Engineer: The target is a CENP-V/GFA domain-containing protein from Sphingomonadales.

Target sequence: MTDLSDLSAYTNNPVPLPITGGCACGALRYSIDAQPLIALQCHCVYCQKISGTGHGCFVVTPGEAATTTGEAREFTYVADSGGTSFRYFCPQCSAMVFAKLSRHPETFVVAAASLDDRENYRPSVTVFAKEATSWDPPAPGLTLFTEGLG

Starting minibinder: GKKKSSKKSREEDYEIVKQMLEKFFKEVGQDPDDVDKAVDNPEFFKKVEKKLSKNKKNKQIALFIRFLINILKDLQ

Predicted complex (target, then binder):
Amino acid sequence: MTDLSDLSAYTNNPVPLPITGGCACGALRYSIDAQPLIALQCHCVYCQKISGTGHGCFVVTPGEAATTTGEAREFTYVADSGGTSFRYFCPQCSAMVFAKLSRHPETFVVAAASLDDRENYRPSVTVFAKEATSWDPPAPGLTLFTEGLG
Amino acid sequence: GKKKSSKKSREEDYEIVKQMLEKFFKEVGQDPDDVDKAVDNPEFFKKVEKKLSKNKKNKQIALFIRFLINILKDLQ
């Protein structure tokens, strides 16, 4: 069990606000006027297939602080836990930009690769670590959860 | 498999998050023994949040605490 103090990476060292980002072509964007709550890597199979690599990378933010511009295409699925994941893609360039989770309706989750400033992504946690493939193991130093955080 | 979470795995994850919350409660001067009460009693937790919001440095920690409380509710 790793020291979990790293889960407060944003509270101790805030990033400049607003946090901005968007898709590859610029048609779908967001602005977030609050510090992230947590940043993570997810090795579940859905995240692997949606991201096109061995894990997804996400920044979880307070949902009331987020605004978006542009149209998004929604893909929705039910996780094994029974919670619903809503994934939002730019309909022009297909980038997955942000997500919402029925189990955490107070949050707004962005893909780390959608951030304008890549240094705003500071992962501290890996979820679904057992789903990791041998060619993309969980990053060292992160707190590992066998399943998701809801 | 991991798509079908086990009761034992959820209990282990619950304890991890609870320990995190206890550390943050202690950091903000809240009794760490109050974590279970904050999870089970929304009125009590609202009072904790109100107290924490009076200090700007605690505002971000309070949002993080609320997020972790919601995770614990989900893991119960």

Analyst: Every structure and outcome here is a computer prediction, with nothing measured in a lab.

Engineer: What does F64W do in the binder's helix 4?

Analyst: It scores above the starting design and is carried forward. Phenylalanine rests only against target L37. In a shifted pose, tryptophan also reaches target Y10 and T11 and hydrogen bonds to the backbone of P36 and L37. Its broader ring and NH group may both help.

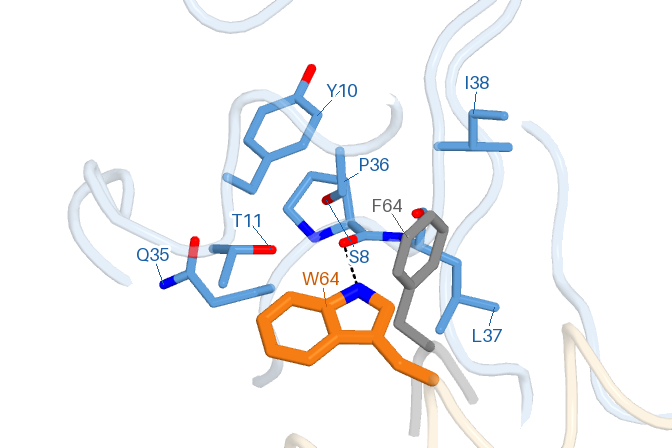
F64W near target Y10, T11, P36 and L37, with the old side chain gray, the new one orange and target residues blue. Each close-up shows one of several predicted models, with close polar atoms joined by dashes; the text counts only contacts that most of the models share.

Engineer: And its neighbor, L63Y?

Analyst: This scores above the best design so far and is kept. Leucine touches only target P62, while tyrosine spreads across A34, P62 and E64. Aromatic rings often sit well against proline, and the wider coverage probably explains the gain.

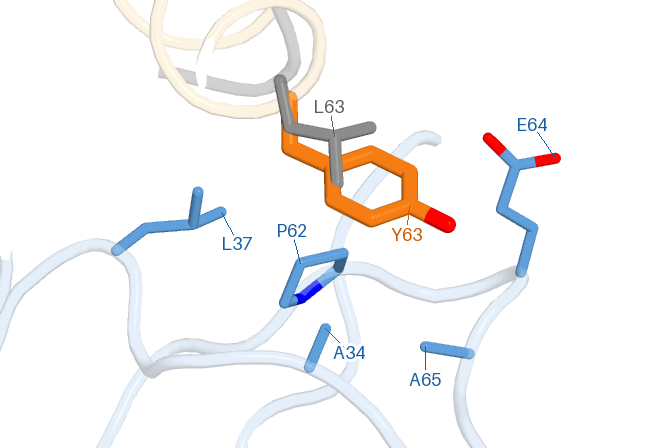
L63Y with target A34, P62 and E64.

Engineer: What happens with W64L?

Analyst: The design scores far below the best so far, so tryptophan stays. Leucine holds on to target L37 but loses Y10, T11, Q35 and both backbone hydrogen bonds. Being hydrophobic is apparently not enough here.

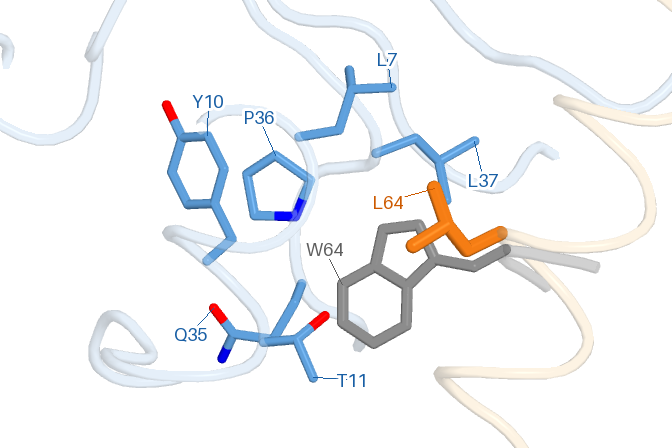
W64L with target Y10, T11, Q35 and L37.

Engineer: How about D13L and V17A in helix 1, together with W64K?

Analyst: They score about level with the best design so far, and none is kept. The pose moves, and lysine trades tryptophan's contacts for a hydrogen bond to target T11. Binder L13 settles against target F145 and L149, where aspartate only grazed T146. Position 17 has no steady contact either way. New hydrophobic packing might offset a loss at 64, but the effects can't be separated.

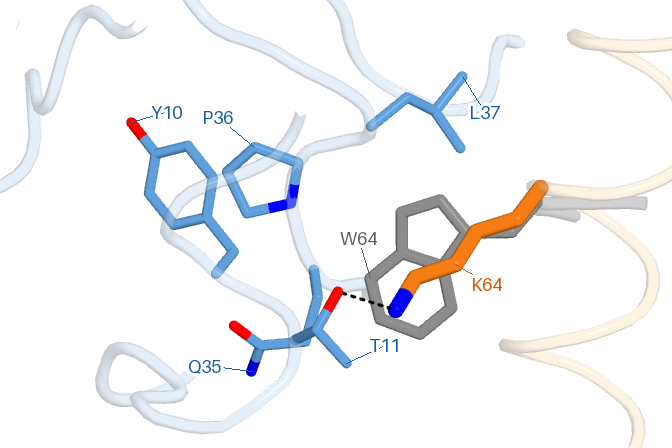
W64K with target T11, P36 and L37.

Engineer: What does S9E do in helix 1?

Analyst: It scores much the same and is set aside. Serine has no lasting target contact in this pose, and glutamate merely brushes target T146.

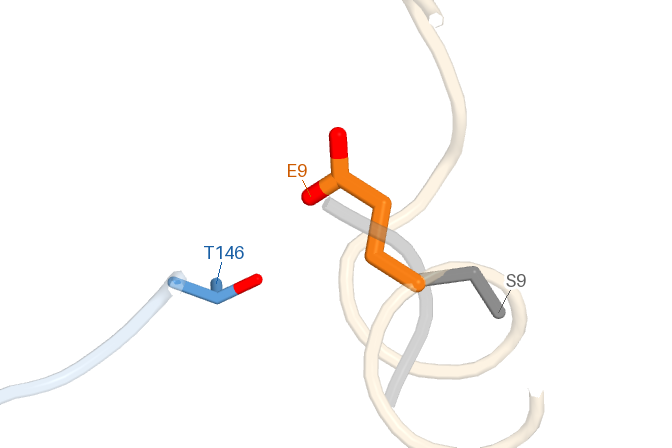
S9E with target T146.

Engineer: And K8V, next to it?

Analyst: There is no real change, so lysine stays. Neither side chain engages the target, which probably explains why removing the charge matters little.

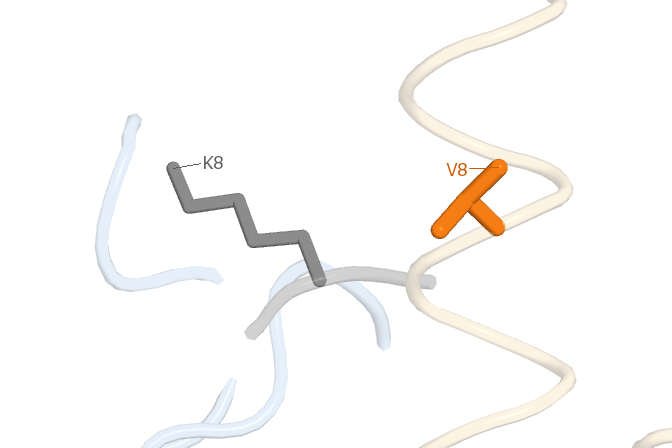
K8V, with the old binder laid onto the new pose and no target residue close enough to draw.

Engineer: What about I71Y in helix 4?

Analyst: It scores below the best design so far and is dropped. Isoleucine lies against target L149. Tyrosine keeps that contact and adds F145, but the pose shifts. The bulky ring may be accommodated at the expense of the fit elsewhere.

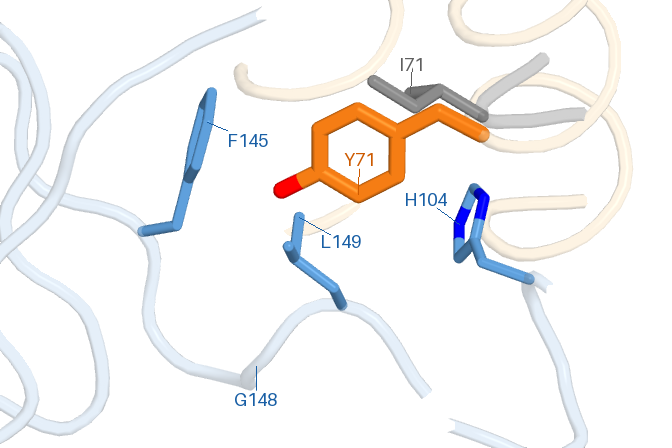
I71Y with target F145 and L149.

Engineer: How does Y63N fare?

Analyst: Far below the best design so far, so tyrosine remains. The small, polar asparagine only skims target L37, P62 and E64. As the binder moves, its I16 gains target F145, but Q60 loses a hydrogen bond to the target's Q35 backbone, R66 leaves target E106, and F67 leaves target H104. A large side chain at 63 seems to help seat the whole helix.

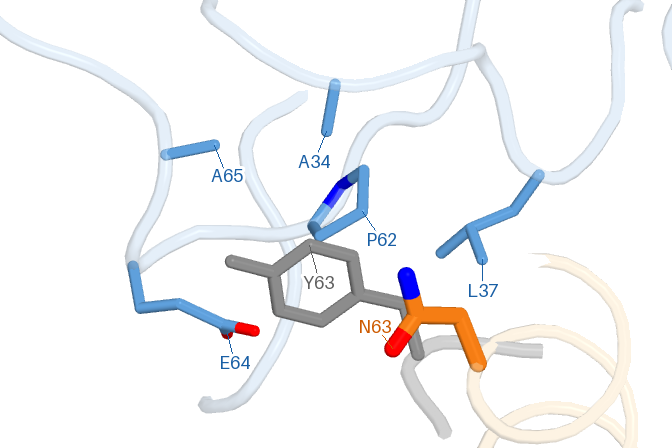
Y63N with target A34, P62 and E64.

Engineer: What do I16L, W64Q and F67H do together?

Analyst: The combination scores far below the best design so far and is discarded. In an altered pose, binder L16 picks up target F145. Glutamine at 64 touches target L37 and hydrogen bonds to its backbone and to S8, but gives up Y10, T11 and Q35. Histidine at 67 retains target L37 and T107 while losing I38, V60 and H104. Reduced packing along helix 4 is a plausible cause, though this design alone can't single out a mutation.

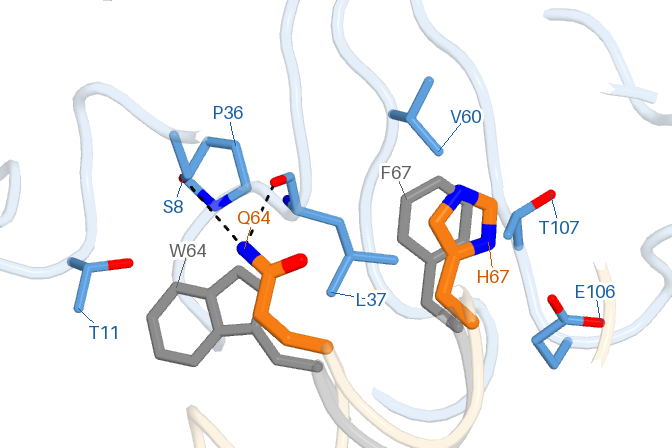
F67H and W64Q with target S8, L37, V60 and T107.

Engineer: What about I16E in helix 1?

Analyst: It scores about even, and isoleucine stays. Isoleucine has no stable target contact here, and glutamate hardly reaches target T143, so this pose seems to depend little on the position.

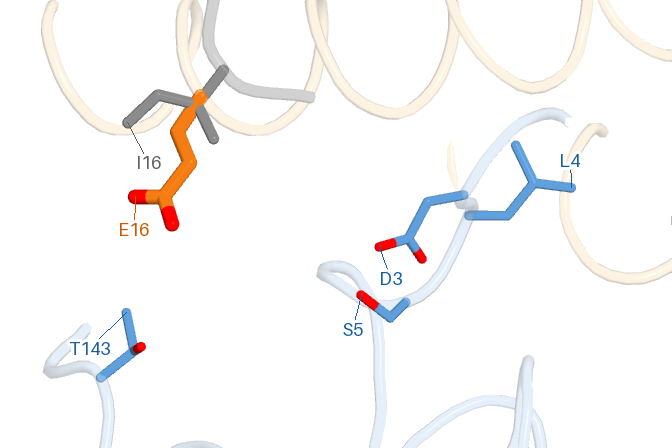
I16E with target D3, L4 and T143.

Engineer: And F67H alone?

Analyst: That scores far below the best design so far, so phenylalanine is retained. Histidine still touches target L37, H104 and T107 and adds a hydrogen bond to E106, but loses I38 and V60. The pose shifts, bringing binder I16, K23 and F24 against target F145, T2 and L7, respectively, without making up the loss. This largely nonpolar patch appears to need a hydrophobic ring, and F67H could account for the triple mutant's drop by itself.

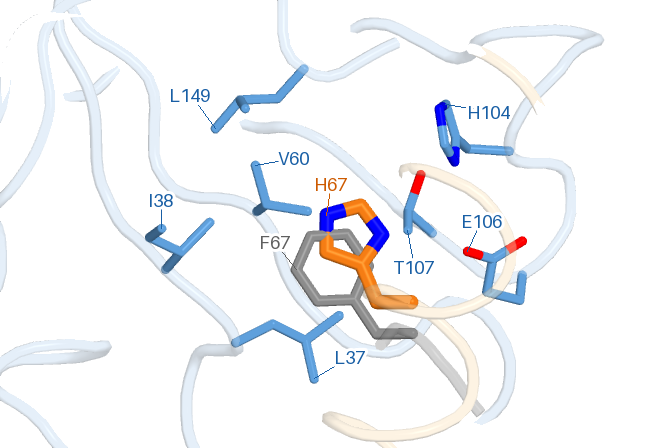
F67H with target L37, I38, V60 and E106.

Engineer: What does W64M do?

Analyst: It scores roughly level with the best design so far, which keeps its tryptophan. Methionine touches only target L37, while the backbone of binder S5 gains a hydrogen bond to target E147. Leucine has the same lone contact at 64 yet does far worse, and the local contacts don't explain the difference. Methionine's flexibility may help, but in any case tryptophan's hydrogen bonds appear dispensable.

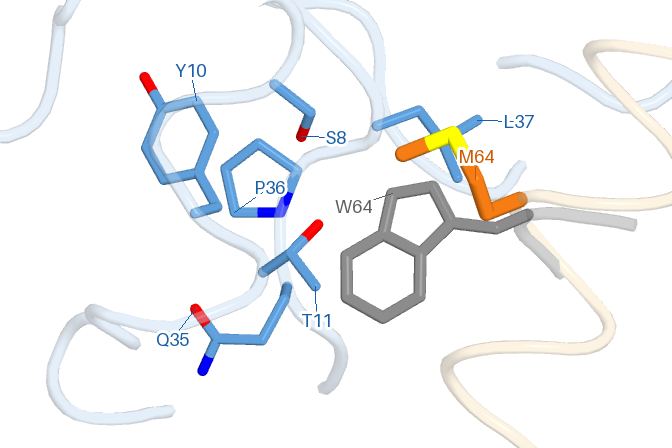
W64M with target Y10, T11 and L37.

Engineer: How about D74N, near the end of helix 4?

Analyst: It scores above the best design so far and is carried forward. Aspartate forms a salt bridge with target R103. With the pose adjusted, asparagine hydrogen bonds to the R103 backbone and to H104, and rests against R103 and G150. An amide can both donate and accept hydrogen bonds, which seems to suit these loops better than a charge pair does.

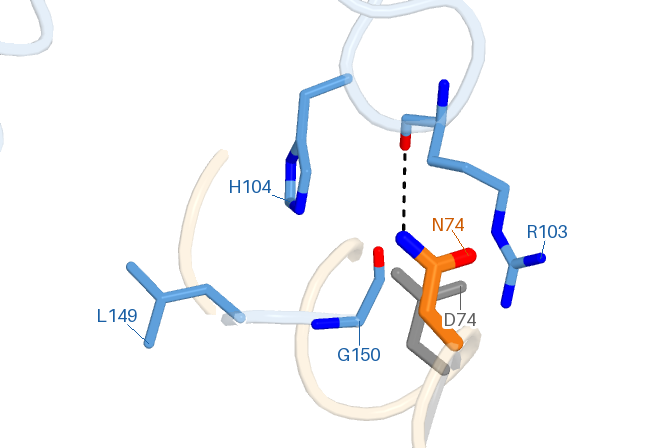
D74N with target R103, H104 and G150.

Engineer: What happens with D13N, K57A and I71T together?

Analyst: They score above the best design so far, and all three are kept. Binder N13 stays against target F145 and adds a hydrogen bond to the G148 backbone. Binder T71 keeps target L149 and exchanges H104 for G150. Position 57, in helix 4, has no steady target contact before or after. The pose shifts, so binder L75 meets target G150, while binder S9, V17 and F67 lose target T146, F145 and V60, respectively. A closer fit to the target's C-terminal tail may be responsible, but no single mutation can take the credit.

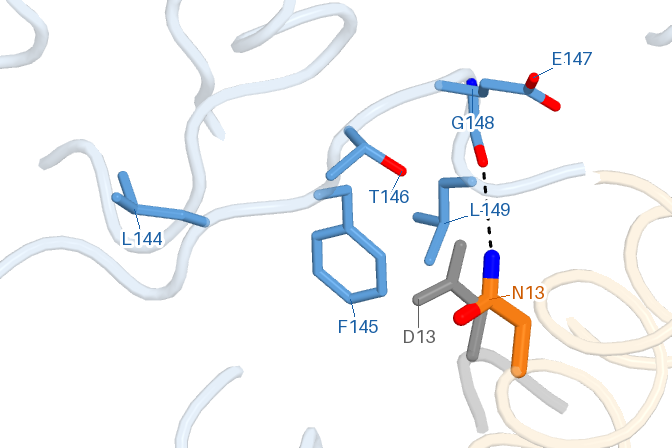
D13N with target F145, G148 and L149.

Engineer: And E49D, in helix 3?

Analyst: This one scores below the best design so far, so glutamate stays. Neither residue has a steady target contact, leaving the drop unexplained by the interface. Aspartate is less favorable in helices and might unsettle the binder's own fold.

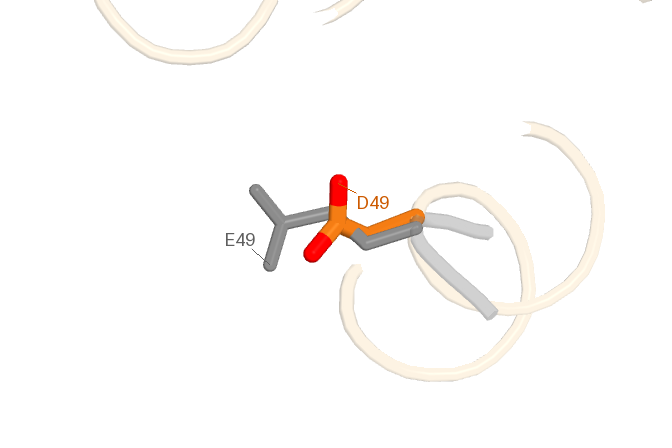
E49D, with no target residue close enough to draw.

Engineer: What does S9E do in this background?

Analyst: It scores about the same and isn't adopted. Serine only brushes target T146, whereas glutamate lies against F145 and T146 and hydrogen bonds to the side chain and backbone of T146. The backbone of binder N74 also gains a hydrogen bond to target R103. Exposed polar groups already bond with water, which may be why these additions bring no clear benefit.

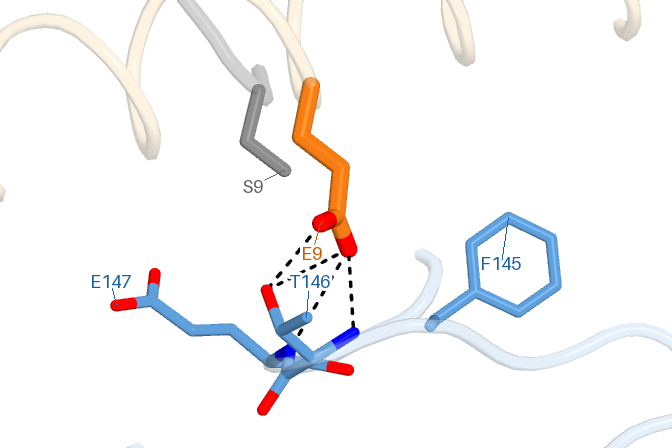
S9E with target F145 and T146.

Engineer: Which design is best overall?

Analyst: The one carrying D13N, K57A, L63Y, F64W, I71T and D74N. It scores far above the start, and its interface is predicted with confidence.

Final sequence: GKKKSSKKSREENYEIVKQMLEKFFKEVGQDPDDVDKAVDNPEFFKKVEKKLSKNKANKQIAYWIRFLINTLKNLQ

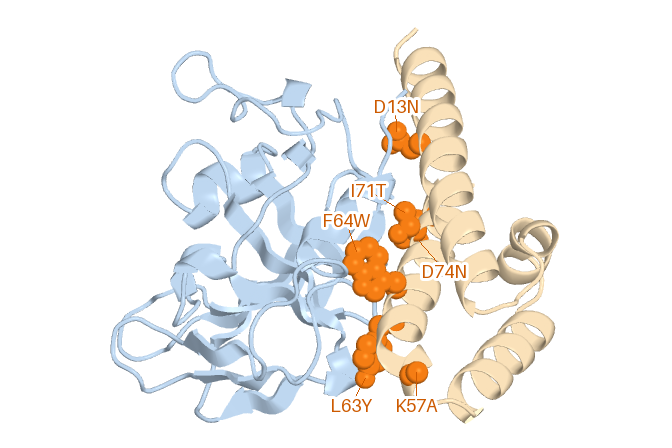
The whole final complex, with the target pale blue, the binder pale orange and side chains that differ from the start as orange spheres.

Engineer: What does this target want from a binder?

Analyst: The predictions favor an interface carried by helix 4. That means tyrosine at binder 63 across target A34, P62 and E64, and phenylalanine at 67 against target L37, I38, H104 and T107. Tryptophan suits 64, where it ends up against target L7, T11 and L37, though methionine does about as well. At 74, a neutral amide is preferred beside target R103 and H104. Binder Q60 and N70 add hydrogen bonds to target Q35 and E106.

Threonine at binder 71 and asparagine at 13 fit the target's tail, but are supported only as a group with A57. Helix 1 tolerates the single mutations tried at 8, 9 and 16. The predictions argue against asparagine at 63, leucine at 64, histidine at 67, tyrosine at 71 and aspartate at 49, and against assuming that extra contacts make a better design.